Researcher: A tyrosine on one of the target's helices sits amid the site, touched by both CDR1 and CDR3 of a nanobody. The target is an HTH araC/xylS-type domain-containing protein from Paenibacillus.

Target sequence: MREIQSKYGLQDLICWMDVIIQKWMEQTRKEMGEKKSNKLVEQVKHYVEMNYAEEISFEAIAKGLFVHPKYLSQLFKRVTGENFVSYVNGYRIQRAMELLQSGHYMVYEVSEMTGFRNATYFSQVFKMLTGKSPSEVG

Starting nanobody: QVQLQESGGGLVQAGGSLRLSCAASGSISDSDALGWYRQAPGKQREFVAISYMSITKYAGSVKGRFTISRDNAKNTVYLQMNSLEPEDTAVYYCNVATPEGSYWGQGTQVTVSA

Modelled complex:
Amino acid sequence: MREIQSKYGLQDLICWMDVIIQKWMEQTRKEMGEKKSNKLVEQVKHYVEMNYAEEISFEAIAKGLFVHPKYLSQLFKRVTGENFVSYVNGYRIQRAMELLQSGHYMVYEVSEMTGFRNATYFSQVFKMLTGKSPSEVG
Amino acid sequence: QVQLQESGGGLVQAGGSLRLSCAASGSISDSDALGWYRQAPGKQREFVAISYMSITKYAGSVKGRFTISRDNAKNTVYLQMNSLEPEDTAVYYCNVATPEGSYWGQGTQVTVSA
């Protein structure tokens, strides 16, 4: 009786250890995936910070990171809460506000300096994001 | 090049409602700034409503009565106008601004009778 329960006790311990090891491996895999995902998003943000005044190709960024553009787009939205175009426009408008507040530049100059190719689009996006037209600020 | 066509204008009694539609000939996206403007006789064109991404803004005179919306799958912008007043009488224009250019419709007449 005791030997039979000892065998079942040993088998239960082996099964319990397998469950714990599998849970540990699953948790470790999840944590590594989250760190990689956050790193990719931070690399995209950094690229925008360094290149916002130029034309930005999301496809080229994804190629440089060795990921599919669709995957990177979905990941960026999931981590940041906004799509890439919204992030870029938000960053550009923040820079535009600073340049306009400096008093050194005309509205059309700030539009070009911040990477907008269409001044009407710039003005409308600026008003949407700041509540004021560019001319009201500069 | 985007071509825009407004519809849904007409004559309505004060307190009534109208829904304007603006069909775009090309694709519209959340990054496009979509707007409604109006021009009363003898006055300058004035801002009514704008939509950009998930953000909407309204002129103070229409806030709470008008609602801008969009259906990107149908390439269409809407303006729901409720509690209409004679002062809302104007030609209403649809505007789409993209990174490439800004485009206007031909306008639709809205007339609100007392």
């Amino acid at each position: 009786m005791r030997e039979i329960q000892s065998k079942y006790g040993l088998q239960d311990l082996i099964c319990w250890m397998d469950v714990i090891i599998q849970k540990w491996m699953e948790q470790t895999r999840k944590e590594m995936g989250e760190k990689k995902s956050n790193k990719l998003v931070e690399q995209v943000k950094h690229y925008v910070e360094m290149n916002y005044a130029e034309e930005i190709s999301f496809e080229a960024i994804a190629k440089g990171l060795f990921v599919h553009p669709k995957y990177l787009s979905q990941l960026f939205k999931r981590v940041t809460g906004e799509n890439f175009v919204s992030y870029v426009n938000g960053y550009r408008i923040q820079r535009a506000m600073e340049l306009l507040q400096s008093g050194h530049y005309m509205v059309y100059e700030v539009s070009e300096m911040t990477g907008f190719r269409n001044a009407t689009y710039f003005s409308q996006v600026f008003k949407m994001l700041t509540g004021k037209s560019p001319s009201e600020v500069g | 090049q985007v071509q825009l066509q407004e519809s849904g204008g007409g004559l309505v009694q004060a307190g009534g409602s109208l829904r304007l539609s603006c069909a775009a000939s090309g694709s519209i996206s959340d990054s496009d700034a979509l707007g409604w403007y109006r021009q009363a006789p003898g006055k300058q064109r004035e801002f009514v409503a704008i939509s950009y991404m998930s953000i909407t803004k309204y002129a103070g005179s229409v806030k709470g009565r008008f609602t801008i919306s969009r259906d990107n799958a149908k390439n269409t912008v809407y303006l729901q106008m409720n509690s209409l007043e004679p002062e809302d009488t104007a030609v209403y224009y649809c505007n789409v601004a993209t990174p490439e250019g800004s485009y206007w419709g031909q306008g639709t007449q809205v007339t609100v009778s007392a």

How do they meet?

Modeller: Every structure and outcome here is computed, and none is measured in an experiment. Numbering runs sequentially along each chain, without an antibody scheme.

That tyrosine is target Y121. Binder A97 and P99 lie against it, and the backbone of binder S31 hydrogen-bonds to it. Binder I50, Y52, I55 and K57 gather around target M128, while binder Y37 and N95 hydrogen-bond to target Q124. Binder E100 forms a salt bridge with target R117. Each step changes the working design, meaning the best nanobody so far.

Researcher: What does A97F/S102G do in CDR3?

Modeller: It is predicted to weaken binding. Binder A97 touches target Y121 and binder S102 touches target T120, but the variant has no reliable placement. Phenylalanine may crowd the tyrosine, or glycine may loosen the loop.

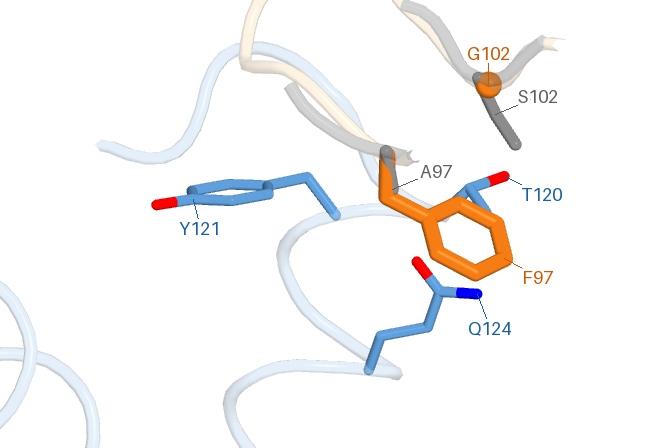
A97F/S102G is overlaid on the earlier pose, with old side chains gray, new ones orange, and target T120, Y121 and Q124 blue. Only one of the repeated predictions is pictured each time, with dashes for its possible hydrogen bonds; the text counts only contacts that most of the models share.

Researcher: And Y52M/P99S?

Modeller: That scores below the starting design. Binder Y52, in CDR2, hydrogen-bonds to target N89 and covers V125, M128 and L129. Methionine lacks its ring and hydroxyl, and serine lacks proline's rigidity beside target Y121. Either loss could matter, and the new contacts are uncertain.

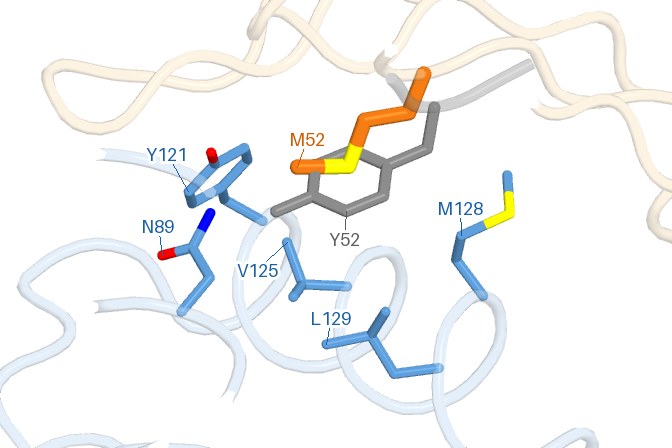
Y52M is shown with target N89, Y121, V125, M128 and L129.

Researcher: How does M53F/S102D fare?

Modeller: It is predicted to strengthen binding and becomes the working design. In CDR2, F53 keeps methionine's contacts with target V85 and S86 and also reaches N83, plausibly through its broad ring. Binder D102 stays against target T120, while the backbones of binder T98 and G101 gain hydrogen bonds to target N118. Neither change can take the credit alone.

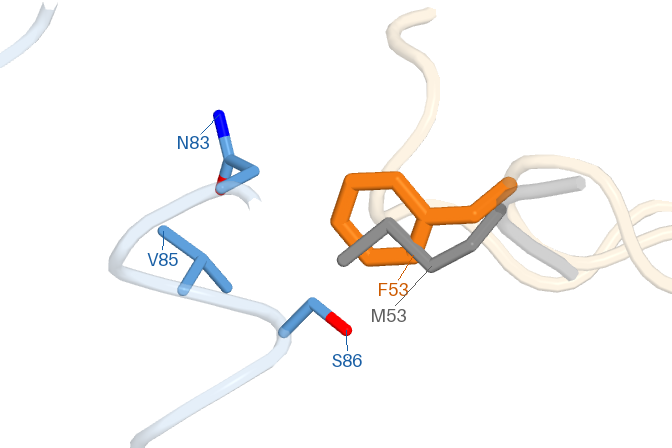
M53F appears beside target N83, V85 and S86.

Researcher: What about T56I/P99S?

Modeller: This step scores far below the working design and yields no dependable pose. Binder T56 only grazes target M128, whereas binder P99 rests on target Y121. Losing proline may relax CDR3, though the isoleucine could also contribute.

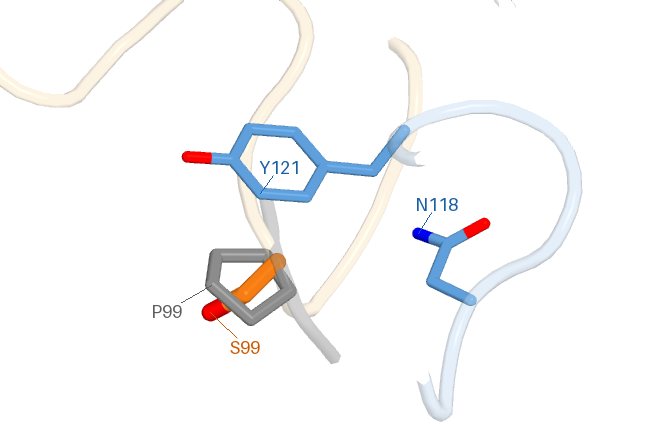
P99S is drawn with target N118 and Y121.

Researcher: What comes of S51D/T98N?

Modeller: Predicted binding is much weaker, and the variant's position is unresolved. Binder S51 just brushes target M128, so aspartate may put charge too near a nonpolar patch. Binder T98 bonds to target N118 through its backbone, so that contact alone doesn't explain a side-chain preference.

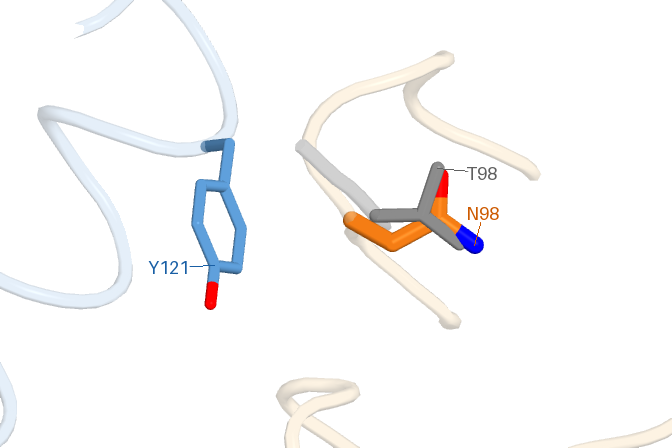
T98N is shown near target Y121.

Researcher: And S31N alone, in CDR1?

Modeller: It scores below the working design. The serine sits against target V85, with its backbone bonded to Y121. No trustworthy pose emerges for asparagine, which may be too large for that close approach.

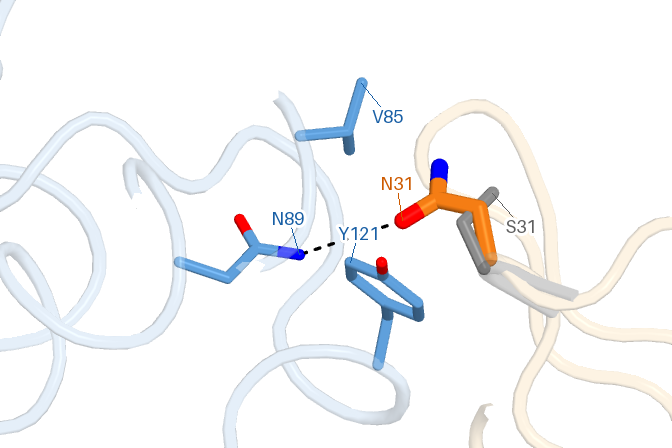
S31N appears with target V85, N89 and Y121.

Researcher: What happens with F53Y/P99V?

Modeller: The pair is predicted to weaken binding greatly. It adds a hydroxyl to the ring lying over target N83, V85 and S86, and removes the proline beside target Y121. Valine is nonpolar too, so proline's shape may be what counts, but the changes are not separated and the new geometry is unclear.

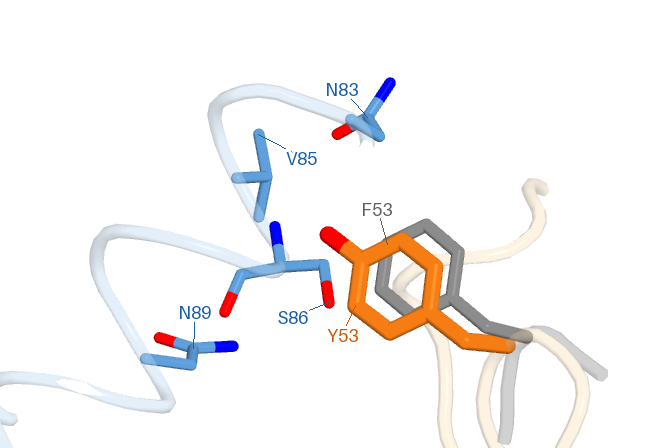
F53Y is overlaid on the earlier pose beside target N83, V85, S86 and N89.

Researcher: How about A33F, in CDR1?

Modeller: It scores about level and is not kept. Alanine touches only target Q124, while phenylalanine also reaches Y121, V125 and M128. However, binder I50 loses target M128, and binder Y52 loses target V125 and L129. The ring seems to win its contacts at its neighbours' expense.

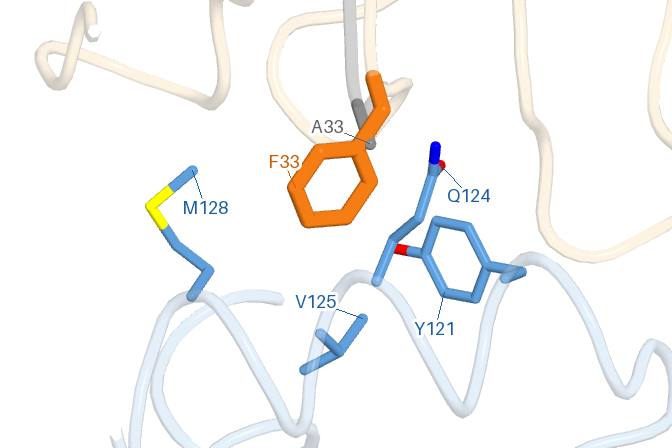
A33F is drawn among target Y121, Q124, V125 and M128.

Researcher: And A33N/Y52L?

Modeller: That falls far below the working design, with no convincing arrangement. Leucine cannot reproduce the tyrosine's hydrogen bond to target N89, and asparagine brings a polar group beside target Q124 that may lack a partner. Either could be responsible.

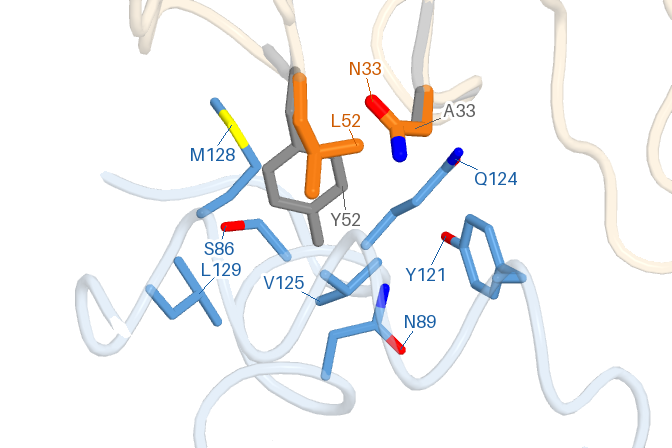
A33N/Y52L is overlaid on the earlier pose near target N89, Q124, V125, M128 and L129.

Researcher: What does I50L/A97E give?

Modeller: A large drop in predicted binding. Leucine rearranges the branching of a side chain that contacts target M128, and glutamate replaces a methyl group against target Y121 with a long, charged chain. Poor fit or buried charge is plausible, but there is no firm pose to check.

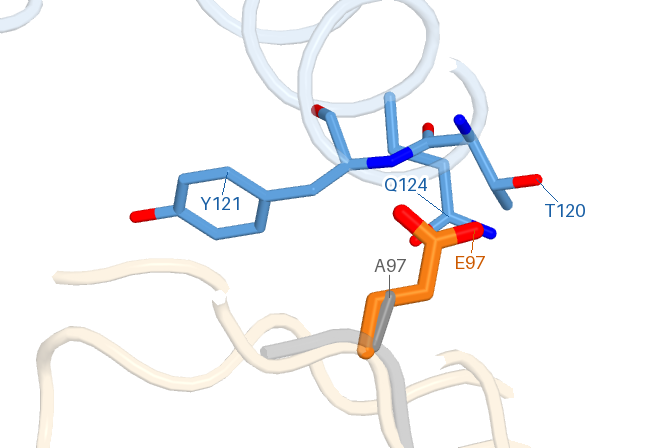
A97E is overlaid on the earlier pose with target T120, Y121 and Q124.

Researcher: What about Y52I by itself?

Modeller: It scores far below the working design, and this step isolates the position. Tyrosine spans from target N89 to the nonpolar V125, M128 and L129. Isoleucine gives no settled complex, which suggests that hydrophobicity is not enough without the ring's reach or its hydroxyl.

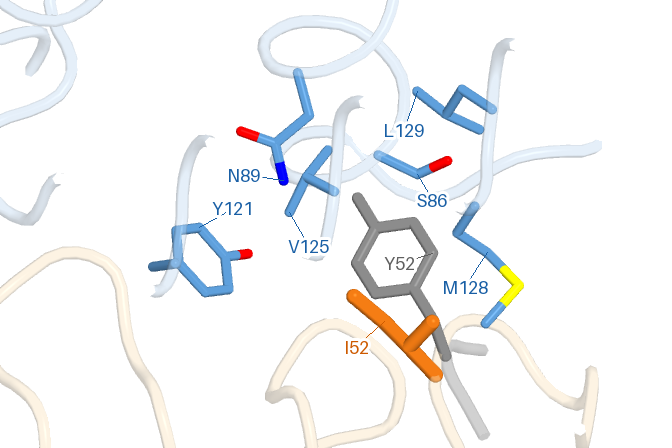
Y52I is shown with target N89, V125, M128 and L129.

Researcher: And I50E/P99T?

Modeller: Binding is predicted to weaken sharply, and the new contacts cannot be assigned. Glutamate puts charge where isoleucine meets target M128, while threonine replaces the proline ring against target Y121. Both plausibly spoil nonpolar contact.

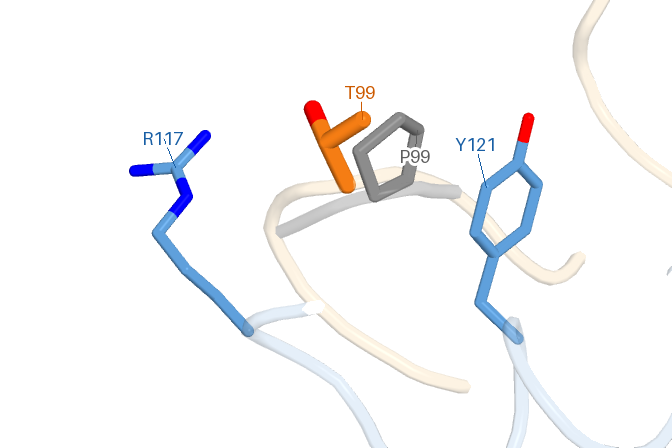
P99T is overlaid on the earlier pose near target R117 and Y121.

Researcher: How does A33G/S51A do?

Modeller: It scores far lower, without a reliable pose. Glycine removes the methyl group touching target Q124, and alanine removes a hydroxyl from a residue at the fringe of target M128. Such light contacts don't readily explain so large a drop.

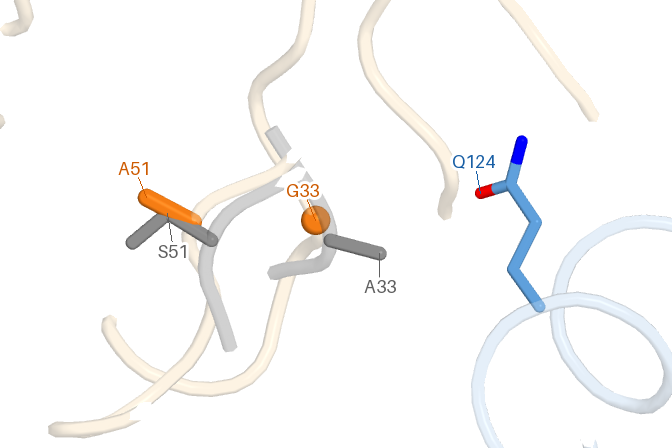
A33G/S51A is overlaid on the earlier pose beside target Q124.

Researcher: What of Y52R/D102Q?

Modeller: It is predicted to weaken binding substantially. Arginine is long, but its charge and flexibility probably suit target V125, M128 and L129 less well than tyrosine's ring. Glutamine also removes the negative charge next to target T120. The variant's placement is uncertain, as is each change's share.

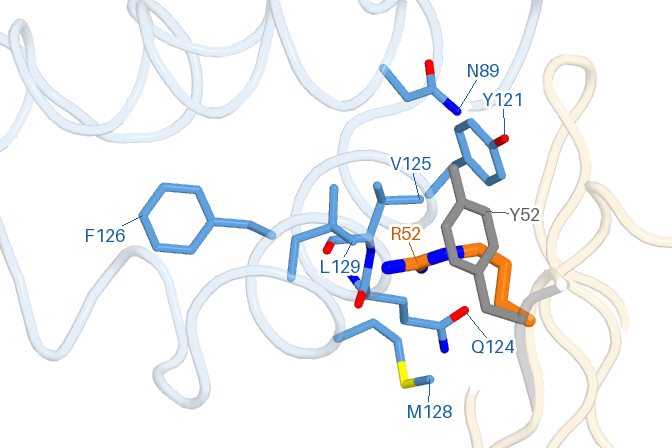
Y52R is overlaid on the earlier pose among target N89, V125, M128 and L129.

Researcher: And A33V?

Modeller: This scores above the working design and is carried forward. Valine keeps alanine's contact with target Q124 and adds Y121, while binder K57 gains a hydrogen bond to the backbone of target M128. A modest nonpolar side chain apparently fills the space without displacing its neighbours as phenylalanine does.

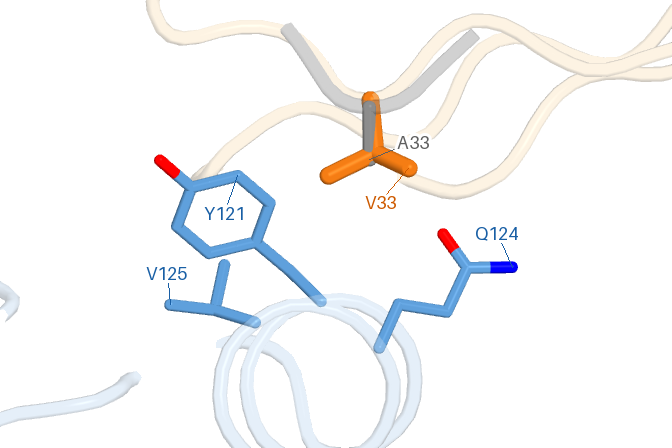
A33V appears with target Y121, Q124 and V125.

Researcher: What does I55L/G101T do?

Modeller: It is predicted to strengthen binding, so both changes stay. Binder L55 still meets target M128, and binder T101 retains glycine's backbone bond to target N118. Binder P99 gains a backbone-to-backbone hydrogen bond with N118, and the bond from binder Y37 to target Q124, seen at the start, returns. Binder K57 loses its bond to M128. The interface may be settling subtly, through either change or both.

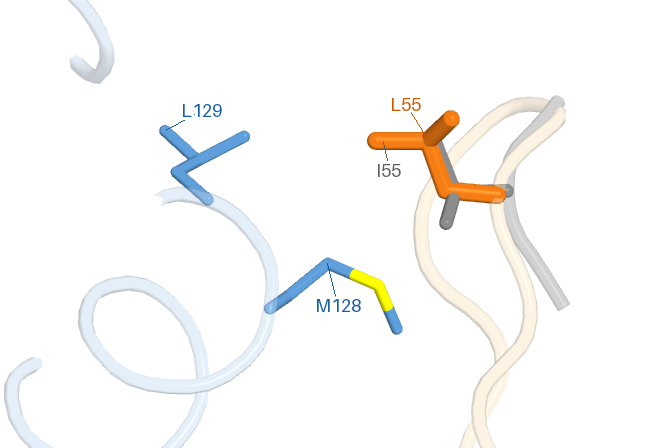
I55L is drawn beside target M128 and L129.

Researcher: And S54D/K57T, in CDR2?

Modeller: The pair scores higher and joins the working design. Neither serine nor aspartate at binder position 54 makes a lasting contact. Threonine, like lysine, lies against target M128, and binder framework residue F47 now meets target K127. A shorter side chain or less positive charge may ease the approach to that lysine, though the two changes are not tested apart.

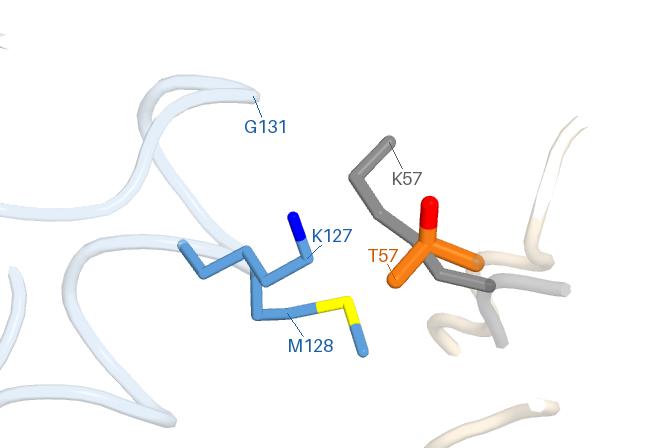
K57T is shown with target K127, M128 and G131.

Researcher: Which design comes out best overall?

Modeller: The one carrying A33V/M53F/S54D/I55L/K57T/G101T/S102D. It scores far above the start, and its interface is predicted with confidence.

Final nanobody: QVQLQESGGGLVQAGGSLRLSCAASGSISDSDVLGWYRQAPGKQREFVAISYFDLTTYAGSVKGRFTISRDNAKNTVYLQMNSLEPEDTAVYYCNVATPETDYWGQGTQVTVSA

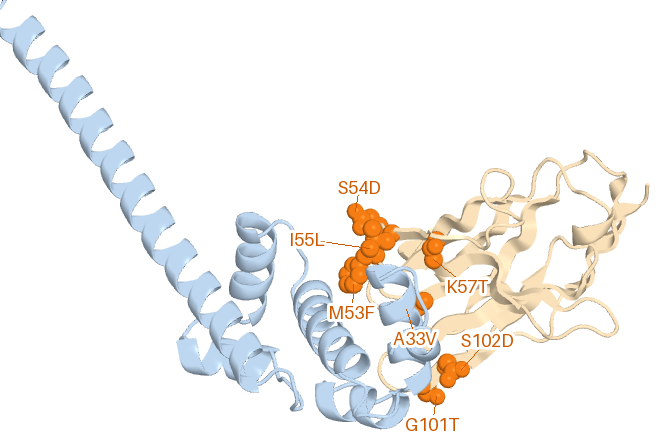
The whole final complex shows the target in pale blue and the binder in pale orange, with side chains that differ from the start as orange spheres.

Researcher: So what does this target want from a binder?

Modeller: The predictions favor tyrosine at binder position 52, linking target N89 to the V125, M128 and L129 patch. They favor uncharged side chains around M128, here binder I50, L55 and T57, and phenylalanine at binder 53 over target N83 and S86.

Around target Y121 they favor compact binder residues: S31, V33, A97 and P99. The CDR3 backbone hydrogen-bonds to target N118, binder E100 pairs with target R117, and binder D102 touches target T120. Binder Y37 and N95 supply polar partners for target Q124.

They argue against replacing binder Y52 or enlarging S31 to asparagine, and phenylalanine at 33 brings no net gain. Removing P99, enlarging A97, or placing an acid at 50 or 51 also looks unfavorable, though that evidence comes only from paired changes.